# Side-chain preferences of a nanobody directed at a rhodanese domain-containing protein

Target, a rhodanese domain-containing protein from Pseudomonadota: MSDKILHELSPTEVKAKMDAGEVVVIDVREPREYGAERIPGAFNFPLSTFDASALPTGGKPVILHCGVGKRSAMAAQKCFDGGAAEATHMAGGLGEWKQAGLPLIVTDPETGQPELKG

Starting binder, a nanobody (VHH) of 120 residues: QVQLVESGGGMVQPGGSLRLSCAASGFGGRILFLSWVRRAPGKGPEWVSDIDDDGGDTYYADSVKGRFTISRDNAKNTLYLQMNSLKPEDTALYYCVKVNLRSNRMRHSWGQGTQVTVSS

Predicted structure:
């Protein structure tokens, strides 16, 4: 396999691009993880069933993310196997997003209601 | 330089089991994950399984799910693939692959491969 380019963006850079409407953010974590807490506006496309040809791009660049940046690199590899020359993911994943104090939707375990934090 | 040495291949009857090992040495860039990839006669490479660098997350191709288990021993710097309920279509040269990131390039380091042959 030829080397492929994996661009890494910080959570702050990703937030700015989302606010500007420039990107689609894809969360490759499992549905239970996504349902418990997630980035507002991110779509869930779990790595366990990942199909690069089915990515919901909407004509915009895709930024992949996961919890810490490892699963999103695996997803990037699947994109490369499908013919992509480049992919982009968020360095540090949701962990770094939370450390940066950025907005998060969290499901209240007692009520089941989503709450916006940060 | 990274060196990867696979072992544990051999001939086995359908329904049998084998355990592949991959000893890794050397370093280069930030490690993202480790993989097993196989190449059957006359075919291109087929992804089999991924494991992250700390062993927490594992993923499998549908064709091997439930039969194969990837694992690693960080203390021994060794990657494993336990293969159960082997079928003739599992016959292939199996490669251990280390995937790392250097200067925004996802780089792959491959071993020499270990042959698995499943036939009666």
């Amino acid at each position: 396999m030829s080397d492929k380019i994996l661009h890494e963006l910080s959570p702050t850079e990703v937030k700015a691009k989302m606010d500007a409407g420039e990107v689609v953010v894809i969360d490759v974590r499992e549905p239970r993880e996504y349902g418990a807490e997630r980035i507002p506006g991110a779509f869930n496309f779990p790595l366990s069933t990942f199909d690069a040809s089915a990515l919901p791009t909407g004509g915009k660049p895709v930024i992949l993310h996961c919890g810490v940046g490892k699963r999103s690199a695996m997803a990037a590899q699947k994109c490369f196997d499908g013919g992509a020359a480049e992919a982009t993911h968020m360095a540090g994943g949701l962990g770094e997003w939370k450390q940066a104090g950025l907005p998060l939707i969290v499901t209240d375990p007692e009520t089941g209601q989503p709450e916006l934090k940060g | 330089q990274v060196q990867l040495v696979e072992s544990g291949g051999g001939m086995v009857q359908p329904g049998g089991s084998l355990r592949l090992s991959c000893a890794a040495s050397g370093f280069g860039g930030r490690i993202l994950f480790l993989s097993w990839v196989r190449r059957a006669p006359g075919k291109g490479p087929e992804w089999v399984s991924d494991i992250d660098d700390d062993g927490g997350d594992t993923y499998y191709a549908d064709s091997v799910k439930g039969r194969f288990t990837i694992s690693r021993d960080n203390a021994k710097n060794t990657l494993y693939l336990q293969m159960n309920s082997l079928k003739p279509e599992d016959t292939a040269l199996y490669y251990c692959v280390k995937v790392n990131l250097r200067s925004n390039r996802m780089r792959h380091s491959w071993g020499q491969g270990t042959q698995v042959t499943v036939s009666s």

The site combines a helical face of the target, running from K70 to F80, with the strand and loop at its N-terminus, from M1 to E8. The binder's CDR1 and CDR2 cover the helix, where basic K70 and R71 adjoin nonpolar A73 and M74. CDR3 makes backbone hydrogen bonds with target K4 and L6 and also reaches the helix. Numbering is sequential along each chain and follows no antibody scheme.

All structures and binding effects described here are computed, not measured. Each mutant is made from, and compared with, the working design, meaning the best sequence up to that point.

## 1. F33R

F33R is predicted to weaken binding to the target greatly. In CDR1, F33 rests against A73, M74 and Q77 of the target helix, whereas the arginine mutant yields no reliable model of the complex. A flexible, charged side chain is probably a poor replacement for a ring on this largely nonpolar patch.

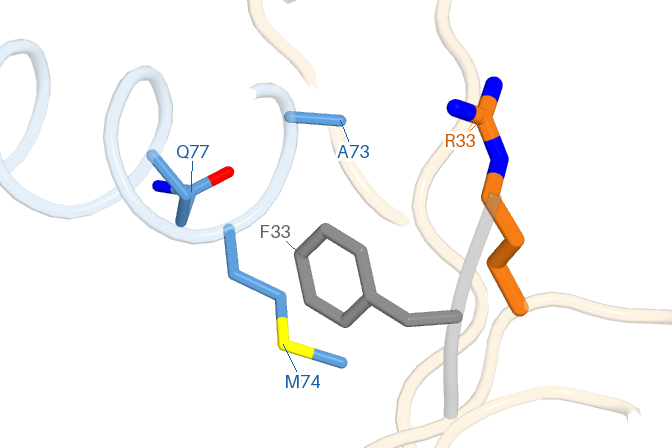
F33R laid onto the earlier design's pose, with the old side chain in gray, the new one in orange, and target A73, M74 and Q77 in blue. Each close-up shows one of several predicted models, with close polar atoms joined by dashes; a bond that most other predictions lack is treated as absent in the text.

## 2. R105F

The R105F mutant is expected to be a weaker binder than the working design. R105, in CDR3, only grazes target D3, K4 and I5, while phenylalanine sits more closely against D3 and I5. The added contact may fail to compensate for removing a positive charge near acidic D3.

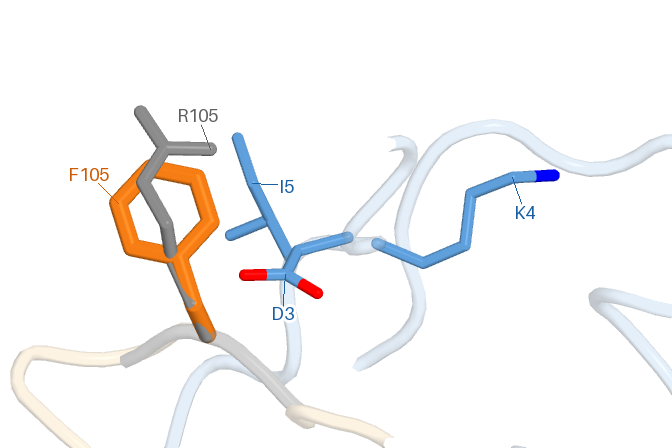
R105F beside target D3, K4 and I5.

## 3. D57F

In the D57F mutant, predicted recognition of the target improves, and the mutation joins the working design. D57, in CDR2, lies against target R71 and forms a salt bridge with it. Phenylalanine keeps the contact without the charge pairing. An aromatic ring can lie favorably along arginine and costs less to desolvate than a carboxylate, which may explain the gain.

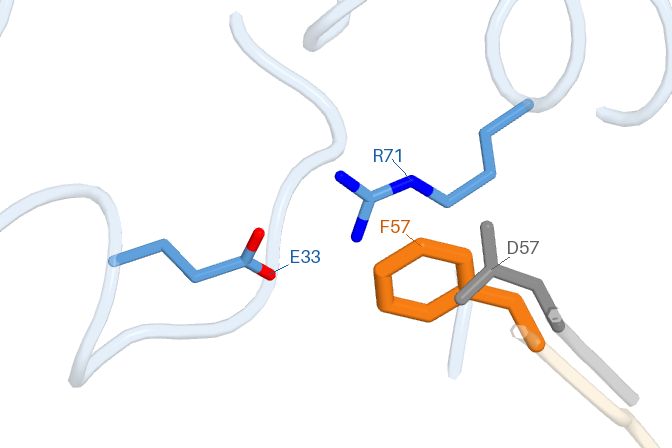
D57F with target E33 and R71.

## 4. L101D

In the modelled complex, L101D is a strongly affinity-reducing change. L101, in CDR3, fits against L6 and E8 of the target strand, and the mutant cannot be placed on the target with confidence. Aspartate presumably gives up nonpolar contact with L6 while bringing a like charge toward E8.

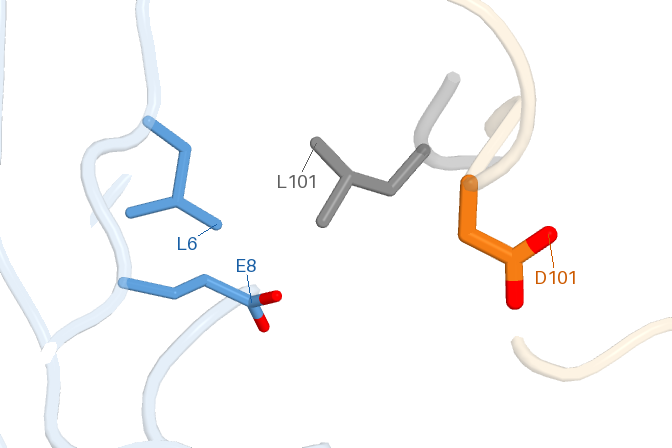
L101D laid onto the earlier design's pose, with target L6 and E8.

## 5. F33L

Applied to the working design, F33L is predicted to be highly detrimental to binding. No dependable complex emerges once leucine replaces the ring that covers target A73, M74 and Q77. Hydrophobicity alone therefore seems insufficient, and the reach or flat shape of phenylalanine may matter.

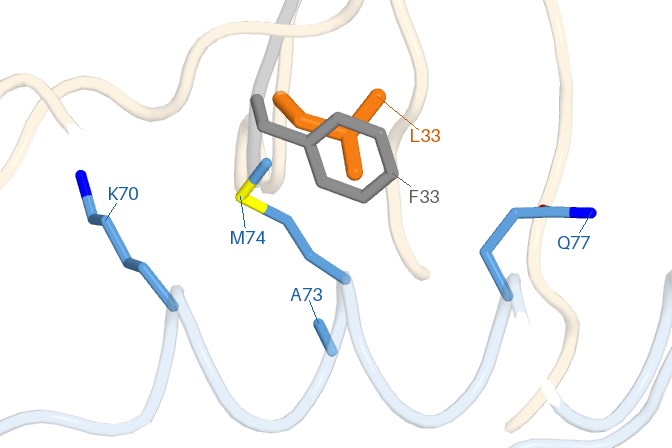
F33L with target K70, A73, M74 and Q77.

## 6. L32G

L32G sharply weakens computed binding. L32, in CDR1, leans on target A73, and with glycine the binding arrangement becomes uncertain. Removing the side chain may uncover the small alanine and also loosen the loop that presents the binder's F33.

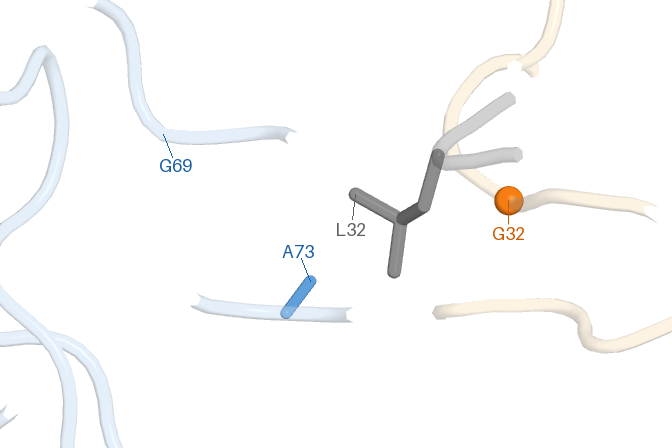
L32G near target G69 and A73.

## 7. D50M

The D50M mutant is about equal to the working design in predicted binding and is not carried forward. D50, in CDR2, touches target M74, and methionine extends this contact to Q77. Binder W47 also gains contact with target Q77 and D81, including a hydrogen bond to D81. However, binder F33 loses target A73, and binder Y59 loses target S48 and R71, so the gains and losses plausibly cancel.

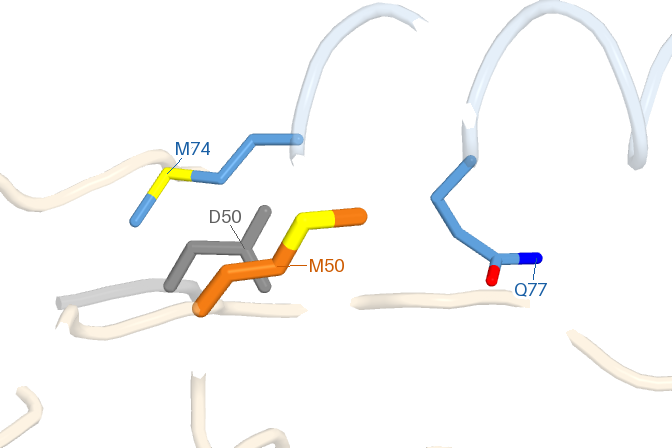
D50M with target M74 and Q77.

## 8. D52N

In the D52N mutant, modelled recognition is far poorer than in the working design. D52, in CDR2, only brushes target M74, and asparagine makes similarly faint contact with K70 and M74. Binder D54 gains a salt bridge to target K70, while binder F33 and D50 lose contact with target A73 and M74, respectively. Removing a negative charge near K70 may contribute, but these shifts do not readily explain so large a decline.

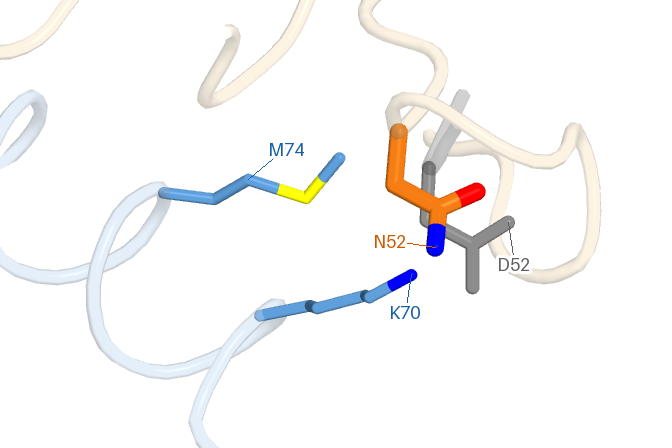
D52N beside target K70 and M74.

## 9. I31E

For the binder in complex with the target, I31E is computed to be an affinity-enhancing change, and it is retained alongside D57F. At this stage I31, in CDR1, has only marginal contact with target K70, and glutamate has no persistent partner on the target. Direct contacts thus leave the gain unexplained, although longer-range attraction to the basic end of the helix is possible.

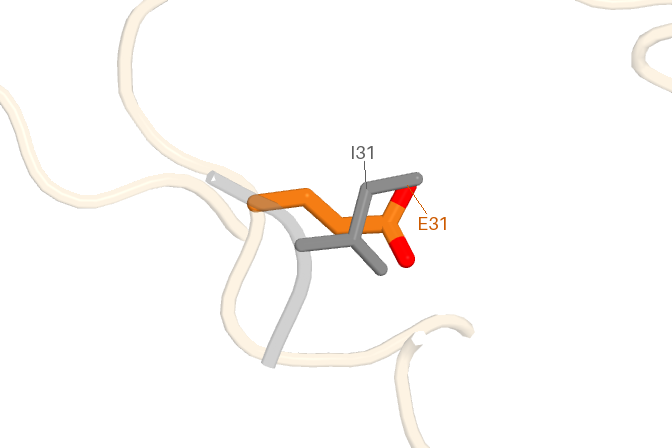
I31E, with no target residue close enough to be drawn.

## 10. F33M

F33M is predicted to be detrimental to binding. Methionine preserves the contacts with target M74 and Q77 but gives up A73. Elsewhere, binder F57 gains contact with target K70, and binder D50 parts from target M74. A long, flexible nonpolar chain appears to replace the ring only in part, which fits a preference for phenylalanine over arginine and leucine as well.

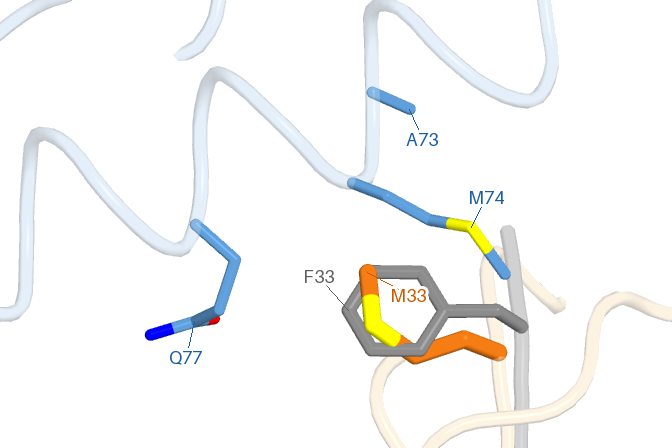
F33M with target A73, M74 and Q77.

## 11. H108N

H108N strengthens predicted binding and enters the working design. H108, in CDR3, both presses against target Q77 and hydrogen-bonds to it, whereas asparagine keeps only the hydrogen bond. Binder F57 now meets target K70, and binder M106 meets target L6. The smaller amide may satisfy Q77 while allowing the rest of the interface to settle more closely.

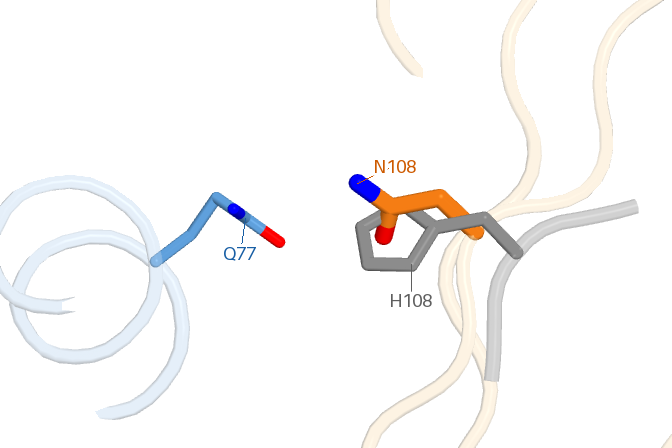
H108N beside target Q77.

## 12. D52K

The D52K mutant is expected to be a much weaker binder than the working design. In the current complex, D52 lies against target K70 and forms a salt bridge with it, but lysine gives no trustworthy bound model. Repulsion from K70 is a likely cause. Together with D52N, this suggests that the position needs a negative charge.

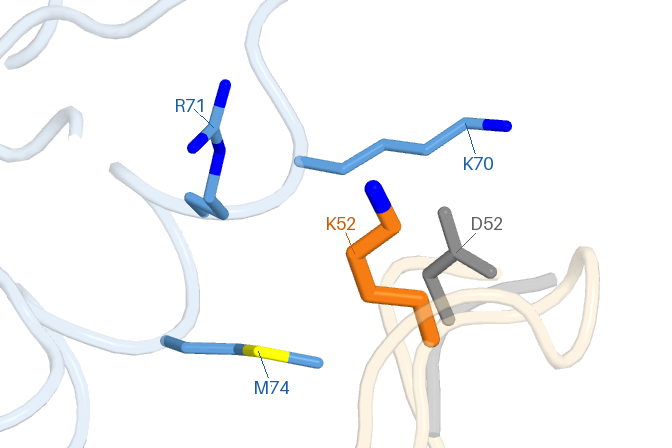
D52K with target K70, R71 and M74.

## 13. L101V

In the L101V mutant, computed recognition falls far below that of the working design. Leucine reaches target L6 and E8, while valine makes no lasting contact with the target. Since valine is also nonpolar, its shorter reach is the probable defect, though branching next to the backbone could also disturb CDR3.

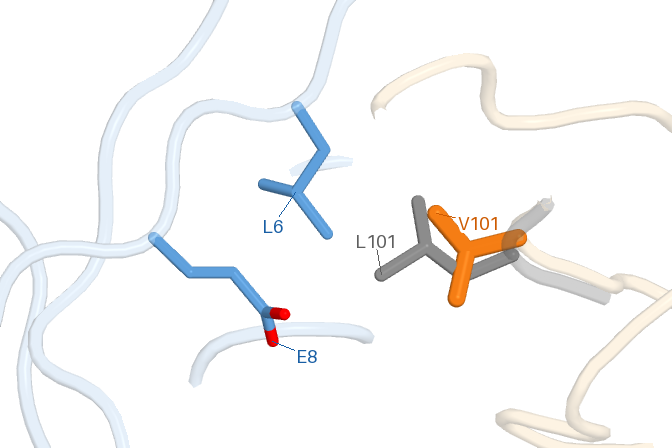
L101V with target L6 and E8.

## 14. R30A

In the modelled complex, R30A is an affinity-reducing change. R30, in CDR1, forms a salt bridge with target E8, and alanine keeps no stable contact. The cost likely reflects the loss of this charge pair, which ties CDR1 to the target strand.

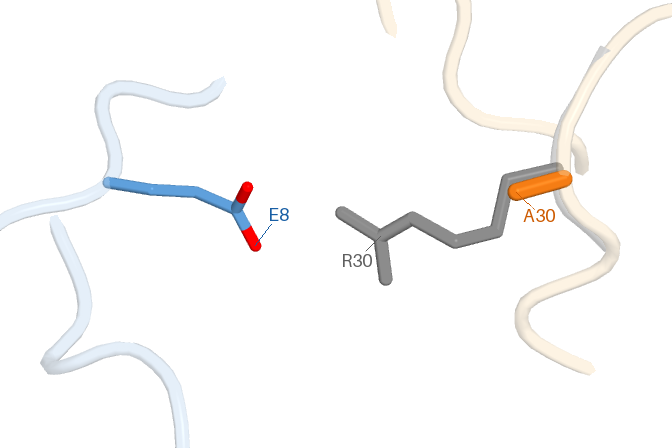
R30A near target E8.

## 15. R105G

Applied to this binder, R105G is predicted to be severely detrimental to binding. R105 now rests against target D3 and I5, and the glycine mutant has no well-defined placement on the target. As with R105F, a positive charge near D3 disappears. Glycine also removes side-chain packing and may make the strand-pairing segment of CDR3 too flexible.

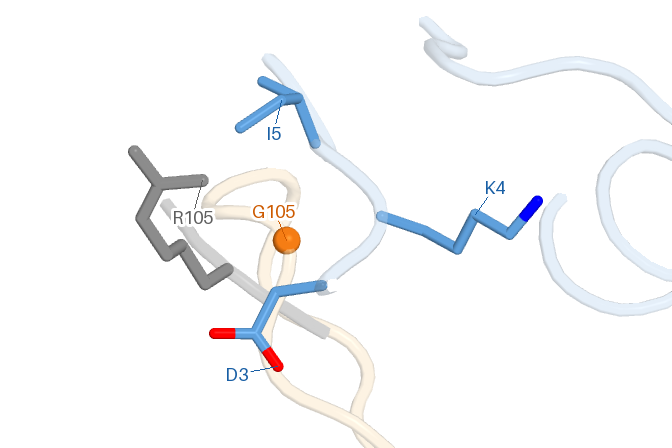
R105G laid onto the earlier design's pose, with target D3, K4 and I5.

## 16. L101P

L101P is expected to weaken binding greatly. With proline in place of the leucine that meets target L6 and E8, the complex cannot be modelled reliably. Proline constrains the backbone and may distort CDR3. Like aspartate and valine, it also lacks leucine's nonpolar reach.

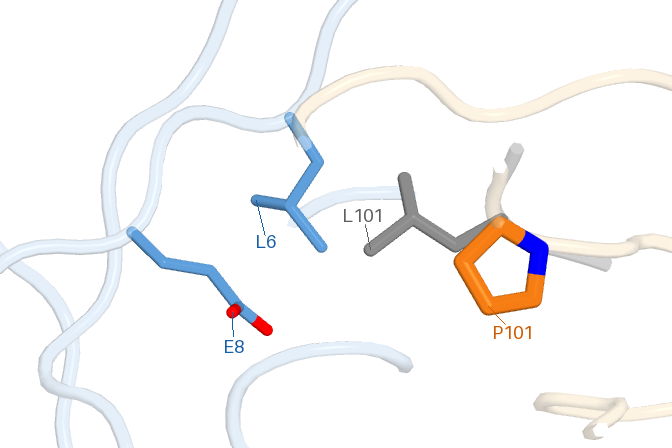
L101P beside target L6 and E8.

## The resulting design and what the target favors

The best design overall carries I31E, D57F and H108N. It is predicted to bind far better than the starting sequence, and its interface is modelled with confidence.

Final sequence: QVQLVESGGGMVQPGGSLRLSCAASGFGGRELFLSWVRRAPGKGPEWVSDIDDDGGFTYYADSVKGRFTISRDNAKNTLYLQMNSLKPEDTALYYCVKVNLRSNRMRNSWGQGTQVTVSS

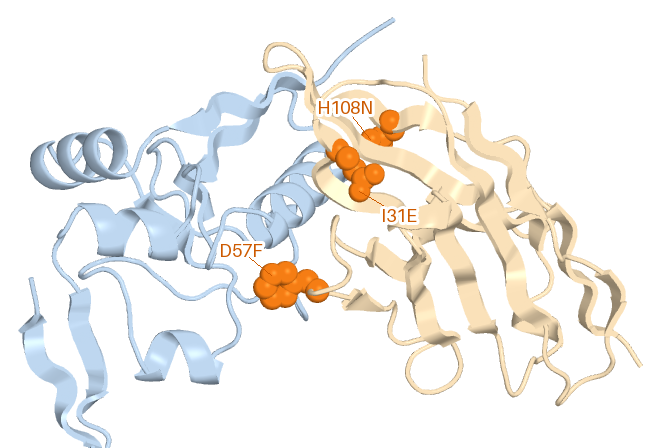
The whole final complex, with the target in pale blue, the binder in pale orange, and the side chains that differ from the start as orange spheres.

On the target helix, the predictions favor nonpolar packing bordered by acidic residues. Binder L32 covers target A73, and the ring of binder F33 spans A73, M74 and Q77. Target K70 is paired with binder D52, D53 and D54, of which only D52 is tested by mutation. Against target R71, phenylalanine is preferred to aspartate at binder position 57. The models also favor a small amide at binder position 108, facing target Q77, and glutamate over isoleucine at binder position 31. Position 50 accepts aspartate or methionine about equally.

Along the target strand, the modelled interface relies on backbone pairing by binder N104 and M106, with a nonpolar side chain of leucine's reach at position 101. Arginine is favored at binder position 30, opposite target E8, and at 105, near target D3, which also pairs with binder R107. The predictions argue against giving up the ring at binder position 33, shortening the side chain at 101, placing glycine at 32 or 105, or removing the complementary charges at 30, 52 and 105.